How do you grip a surface that mixes oily side chains with exposed backbone and scattered charges? That is the problem posed by this site on a bacterial RhuM family protein, where a binder must cover nonpolar groups without stranding polar ones.

Target sequence: MLEVPITPEQDTVWLNRNQMAKLFERDIKTIGKHINNALKEELQDQPATVANLAIVQKEGERTVVRQVTHYNLDVIISVGYRVKSKRGIAFRKWANKVLRD

Starting binder, a 92-residue minibinder: DKELLKVFSKFQRDLSEAAKKNDVKKTKELIKNLGDYLAKNASRKTVRIIAIVVFILILIGPFKEKVKEELISYLSKVEDKVEEKLEEREKQ

Structure prediction before any mutation:
């Protein structure tokens, strides 16, 4: 199921590590390293960049709620600039187009 | 805006179903209808966030790569039209 949380009042979107790995076509360990570097190097002292969100999952007949760490738009953009993939380039171009206005 | 969140939540569910079936025509229809809604009802800031989210959803979805390119091109056209409508609305 495709689902991406938004917080319109904060002008932001939230992705977990798995979603960023898919977006940028990189393994989750590489994404994790880029996230850590972004938080350390560019986004220090900004606790609003990370959130644990409850995700509802079905496991057979049961419904399970899990807490999954998500990262806001600032982190996603920073990771996009660190990833030297075709996906990183495409994401940066789109974000620049949309946010320029 | 509670109505916007309901509309977008439904959009994501419908997009998920269309993506599983690789249904390009339905996906374009969903994007267009969302764009029409946003042009009438949403702030510029909201349109920007949703445009970014729709881009992400296309790329992480189970579409073939060539289909992703087609959908991104279509999304760009819809976003341009929404921007045009926002400008008209702001002049009134």
């Amino acid at each position: 199921m495709l689902e991406v949380p938004i917080t319109p009042e904060q002008d932001t979107v939230w992705l977990n590590r798995n979603q960023m790995a898919k977006l940028f076509e990189r393994d989750i360990k590489t994404i994790g390293k880029h996230i850590n570097n972004a938080l350390k190097e560019e986004l220090q002292d900004q606790p609003a960049t990370v959130a644990n969100l409850a995700i509802v999952q079905k496991e057979g007949e049961r419904t399970v709620v899990r807490q999954v760490t998500h990262y806001n738009l600032d982190v996603i953009i920073s990771v996009g600039y660190r990833v030297k993939s075709k996906r990183g380039i495409a994401f940066r171009k789109w974000a620049n187009k949309v946010l320029r206005d | 805006d509670k109505e916007l969140l309901k509309v977008f939540s439904k959009f994501q569910r419908d997009l998920s179903e269309a993506a599983k079936k690789n249904d390009v025509k339905k996906t374009k229809e969903l994007i267009k209808n969302l764009g029409d809604y946003l042009a009438k009802n949403a702030s510029r800031k909201t349109v920007r966030i949703i445009a970014i989210v729709v881009f992400i959803l296309i790329l992480i979805g189970p579409f073939k790569e060539k289909v992703k390119e087609e959908l991104i091109s279509y999304l760009s056209k819809v976003e341009d039209k929404v921007e045009e409508k926002l400008e008209e609305r702001e002049k009134q």

Nothing here is measured: the structures and all effects on binding are a model's predictions. Each trial mutates the reference, the best binder so far, and is compared with it. Mutations are kept only where stated.

## Trial 1: positions 55 and 83

Q: What do F55V in helix 3 and E83N in helix 4 do?

A: The design ranks far lower. Binder F55 lies against target A90, F91 and W94, whereas valine reaches only W94. Position 83 makes no lasting contact either way, so losing the ring is the likelier cause.

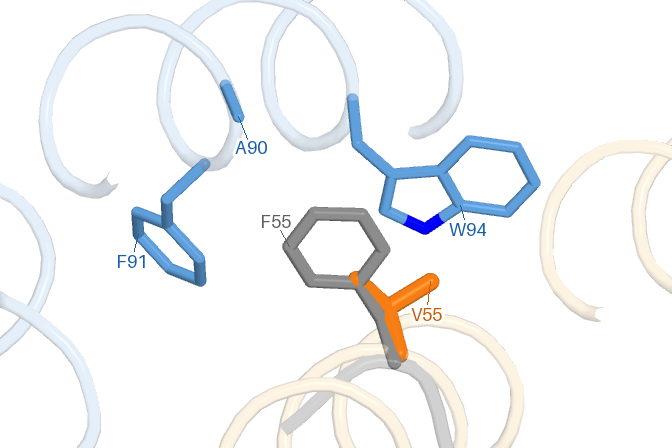
F55V beside target A90, F91 and W94, with the old side chain gray, the new one orange and the target blue. These views use one predicted model apiece and draw its polar contacts as dashes; only those that persist from model to model count as bonds in the text.

## Trial 2: positions 16 and 83

Q: How does S16V in helix 1 fare with E83A?

A: The rank holds steady. Valine gives up serine's hydrogen bond to the target's L2 backbone and touches its M1, while alanine meets target D101. Gains and losses may cancel.

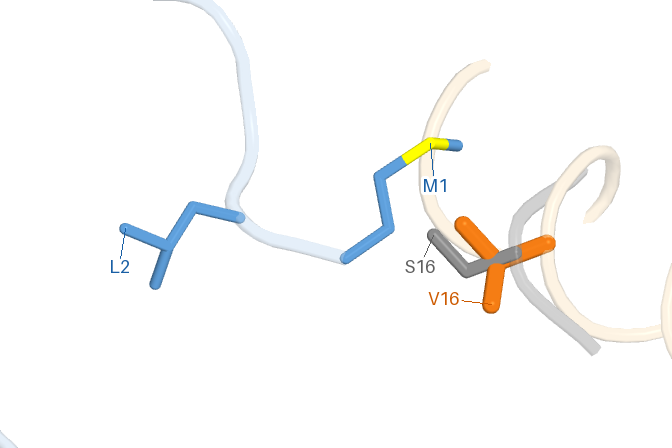
S16V with target M1 and L2.

## Trial 3: positions 49 and 68

Q: What follows from I49Y in helix 3 and K68W in helix 4?

A: This pair ranks lower. Tyrosine trades target I6 for P8 and hydrogen-bonds to the T12 backbone; tryptophan meets target R87 and A90. However, binder V53 loses target V4 and binder L59 loses R87, so the bulky rings may disturb neighboring packing.

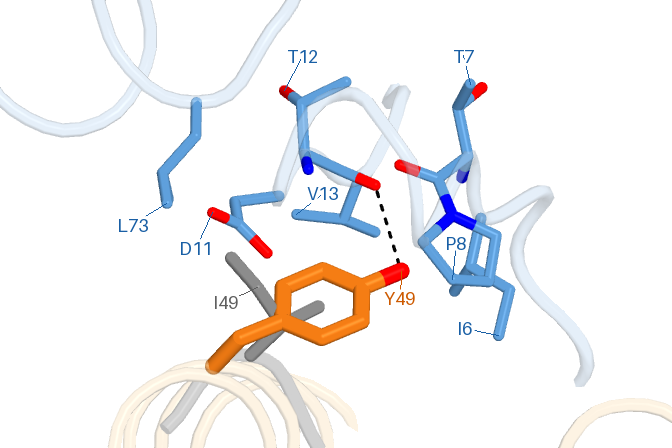
I49Y among target I6, P8, D11 and T12.

## Trial 4: positions 65 and 79

Q: What about E65P and E79P, both in helix 4?

A: The binder ranks lower. The glutamates' salt bridges to target R87 and K97 disappear. Proline also lacks the backbone NH that helices use for hydrogen bonding, so strain may contribute.

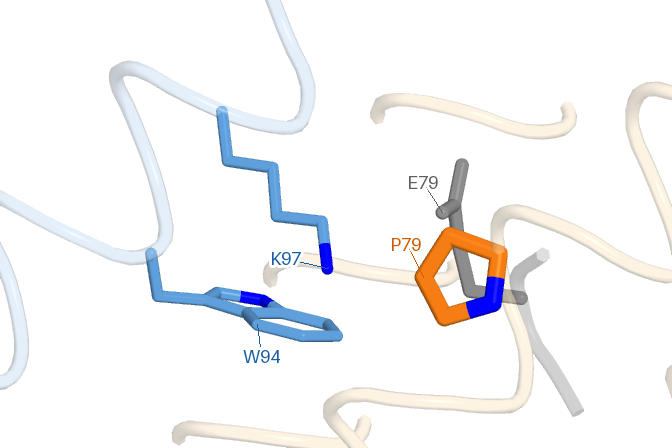
E79P near target W94 and K97.

## Trial 5: positions 8 and 76

Q: How do F8Y in helix 1 and S76A in helix 4 compare?

A: They rank higher, and both enter the reference. Tyrosine keeps phenylalanine's contact with target I6 and adds a hydrogen bond to the V4 backbone. Alanine, less polar than serine, settles against target W94, which serine only grazes. Either could explain the gain.

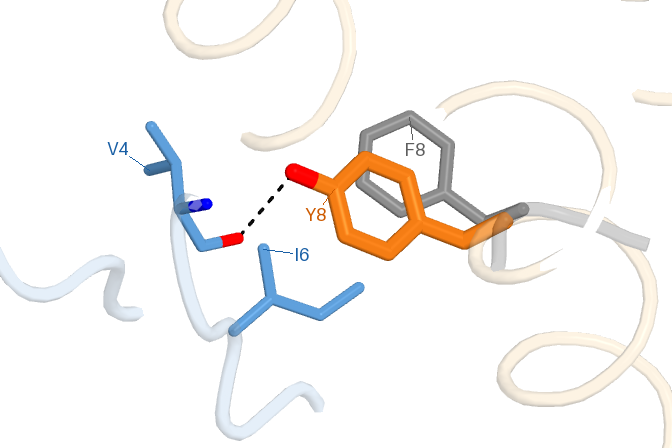
F8Y with target V4 and I6.

## Trial 6: positions 48 and 79

Q: What happens with R48K in helix 3 and E79Y?

A: The ranking is essentially unchanged. Tyrosine replaces the salt bridge to target K97 with packing along W94, K97 and V98 and a hydrogen bond to D101. Lysine loses arginine's contact with target L99, possibly offsetting a benefit.

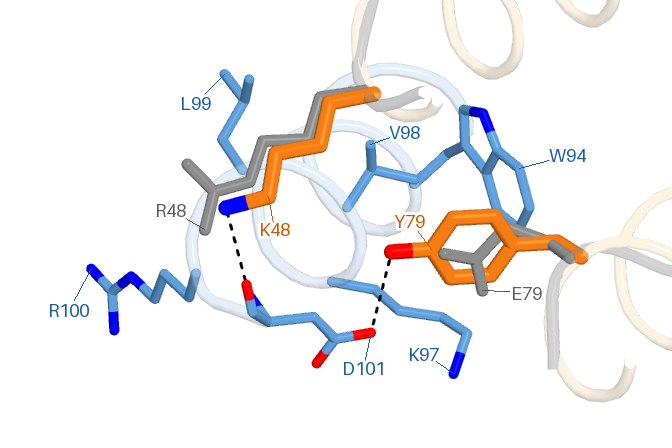
E79Y and R48K near target W94, K97, V98, L99 and D101.

## Trial 7: positions 53 and 79

Q: And if E79Y comes with V53A in helix 3?

A: The result ranks higher, and both mutations are carried forward. Tyrosine makes the same contacts as before, replacing an acid close to target D101. Alanine only brushes target I6 and V13, but binder I49 and I50 now reach I6, and binder I52 reaches V13. A smaller residue may let the helix sit closer, though neither mutation is tested alone.

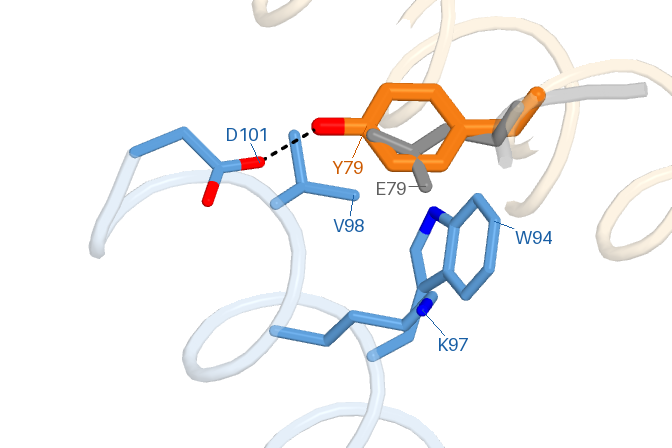
E79Y alongside target W94, K97, V98 and D101.

## Trial 8: positions 73 and 87

Q: What is the effect of S73D and E87K in helix 4?

A: The design ranks about level. Neither position keeps in contact with the target, before or after, which probably explains the tolerance for changed charges.

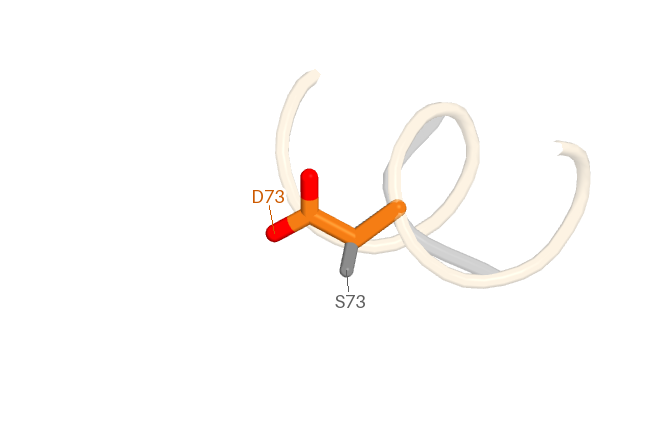
S73D, with no target residue near enough to draw.

## Trial 9: positions 65 and 68

Q: Where do E65Q and K68E leave the binder?

A: Its rank barely moves. The salt bridge to target R87 passes from position 65 to 68. Like-charge pairings with target E25 and R87 vanish too, without evident benefit.

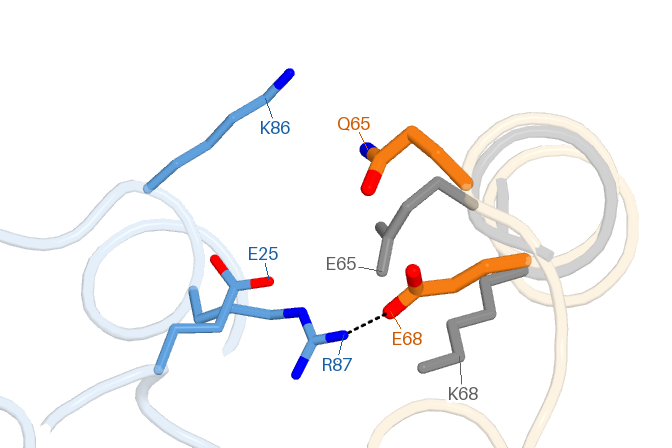
E65Q and K68E near target E25, K86 and R87.

## Trial 10: positions 56 and 83

Q: What comes of I56W in helix 3 with E83H?

A: This variant ranks far lower. Isoleucine nestles among target V4, L15, L23 and F91. Tryptophan additionally reaches target V13, L73 and I76, while binder I52 loses V13; histidine touches target D101. Overfilling the pocket is a plausible cause, despite the added contacts.

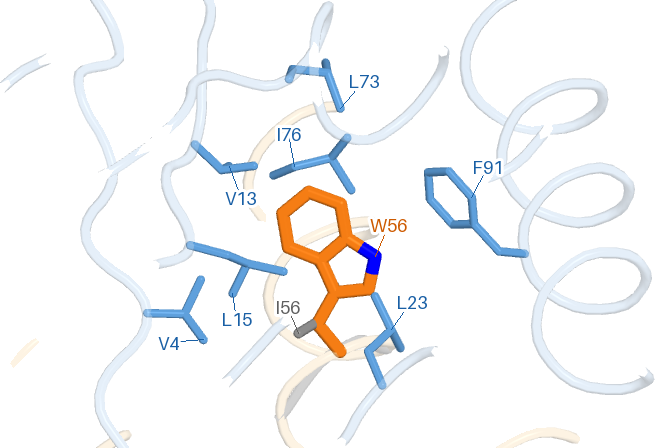
I56W amid target V4, V13, L15, L23, L73, I76 and F91.

## Trial 11: positions 12 and 83

Q: How does Q12N in helix 1 do with E83D?

A: It ties with the reference, more or less. The shorter amide still touches target E3 and hydrogen-bonds to the V4 backbone. Aspartate no longer sits near target D101, to no clear advantage.

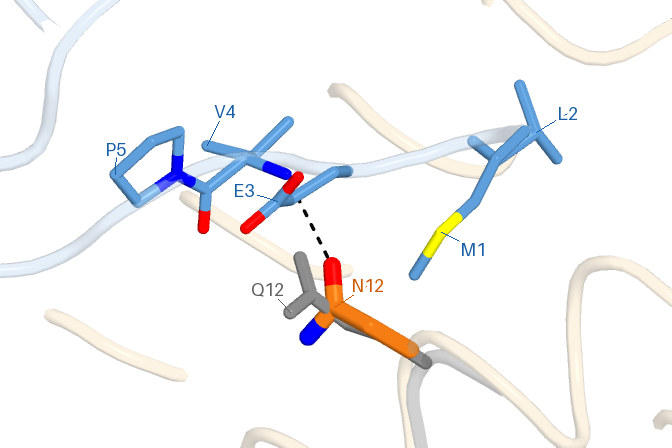
Q12N beside target E3 and V4.

## Trial 12: positions 5 and 79

Q: What about L5W in helix 1 and Y79W?

A: The rank stays much the same. Binder W5 loses leucine's hold on target I6 and P8, and binder W79 retains only target W94. The contacts do not explain why these losses cost so little.

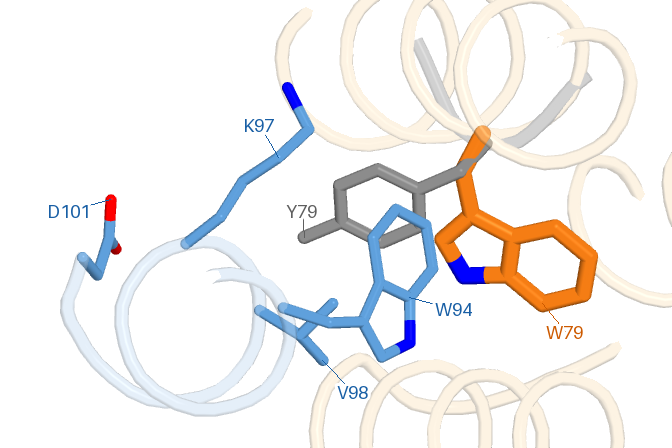
Y79W with target W94, K97, V98 and D101.

## Trial 13: positions 48 and 59

Q: What do R48K and L59M in helix 3 yield?

A: Their ranking is comparable to the reference's. Lysine keeps target V98 but loses L99 and the hydrogen bond to D101. Methionine preserves leucine's packing on target L23 and R87, and its backbone hydrogen-bonds to R87, perhaps compensating.

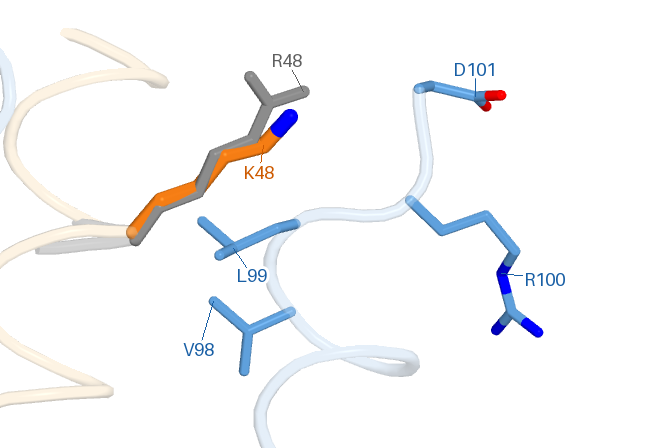
R48K near target V98, L99 and D101.

## Trial 14: positions 8 and 53

Q: What happens on applying Y8F and A53V?

A: The binder ranks far lower. Phenylalanine cannot hydrogen-bond to the target's V4 backbone. Valine presses on target V4, I6 and V13, while binder I52 loses V13 and L73 and binder I56 loses V4. This supports keeping Y8 and A53 together without separating their contributions.

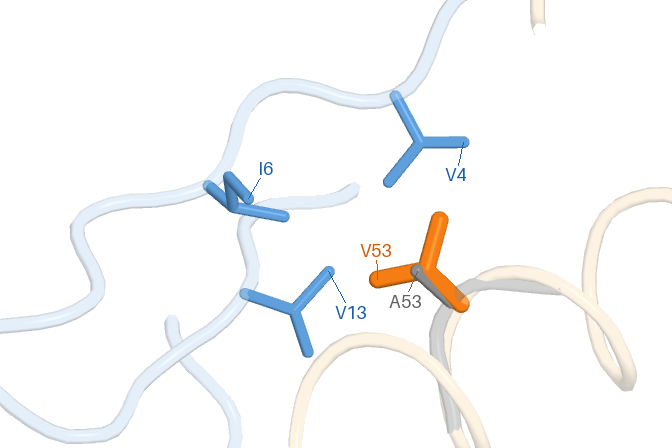
A53V facing target V4, I6 and V13.

## Trial 15: positions 49 and 59

Q: How does I49L fare with L59M?

A: Little changes in rank. Leucine exchanges target I6 for V13 while keeping D11 and T12, and methionine still covers target L23 and R87. Similar size and hydrophobicity seem sufficient here.

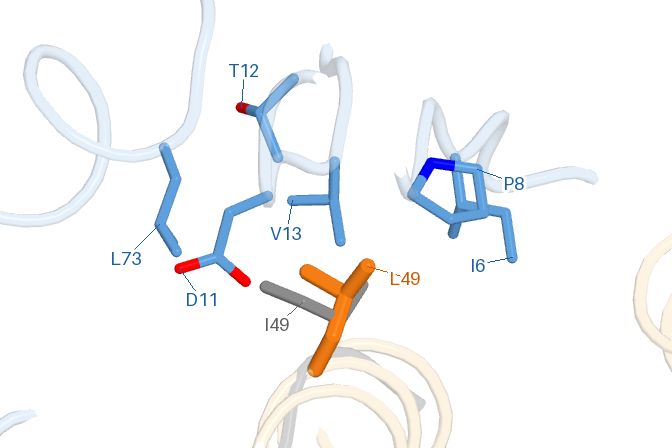
I49L among target I6, D11, T12 and V13.

## Trial 16: positions 12 and 50

Q: What results from Q12L and, in helix 3, I50M?

A: The design ranks roughly even. Leucine forfeits the hydrogen bond to the target's V4 backbone, and methionine only skims target I6. Neither original contact appears essential.

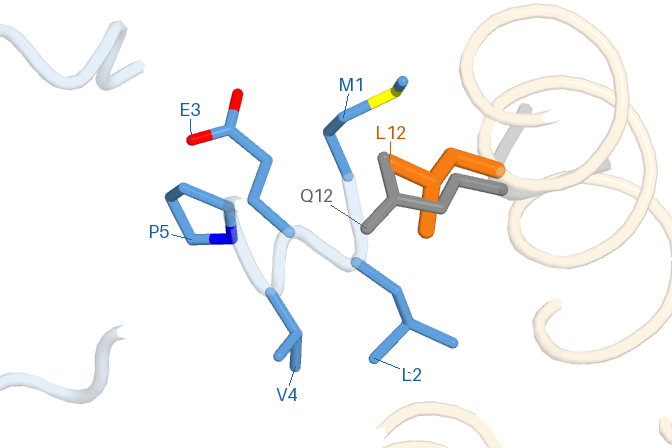
Q12L near target M1, L2 and V4.

## Trial 17: positions 8 and 62

Q: What do Y8K and the loop mutation P62W do?

A: Together they rank lower. Lysine retains the hydrogen bond to target V4 and the contact with I6; tryptophan keeps target L2 and adds M1. These contacts do not explain the drop, though losing tyrosine's ring or proline's rigidity might.

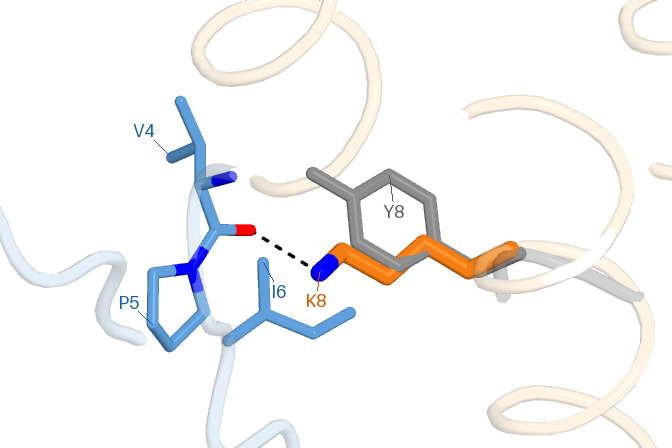
Y8K beside target V4 and I6.

## What this target wants

The best design comes from trial 7 and carries F8Y, V53A, S76A and E79Y. It ranks far higher than the start, with a confidently predicted interface.

Final binder: DKELLKVYSKFQRDLSEAAKKNDVKKTKELIKNLGDYLAKNASRKTVRIIAIAVFILILIGPFKEKVKEELISYLAKVYDKVEEKLEEREKQ

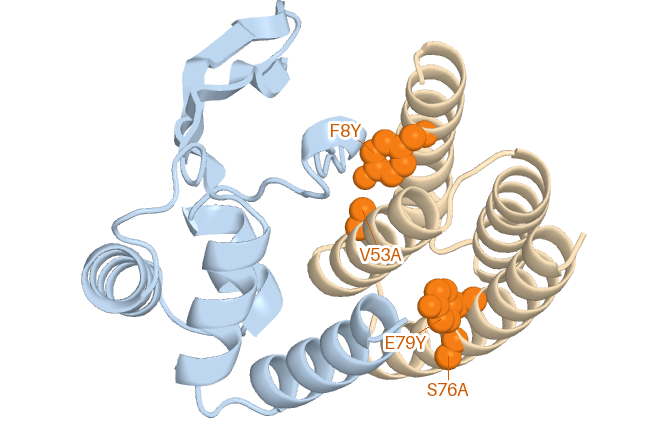
The final complex, with the target pale blue, the binder pale orange and the changed side chains as orange spheres.

The predictions favor a fitted hydrophobic face on binder helix 3: an aromatic at 55 against target A90, F91 and W94, medium aliphatic residues at 49, 52, 56 and 59, and a small one at 53. In helix 1, they favor tyrosine at 8, combining packing on target I6 with a hydrogen bond to the V4 backbone. In helix 4, alanine at 76 and an aromatic at 79 cover target W94. Most of these preferences are inferred from paired mutations.

The charge changes tried at 65, 68, 73 and 87 in trials 8 and 9 make little predicted difference. The results argue against shrinking 55, crowding 53 or 56, combining large rings at 49 and 68, and placing prolines in helix 4. Snug fit appears to matter more than extra contacts.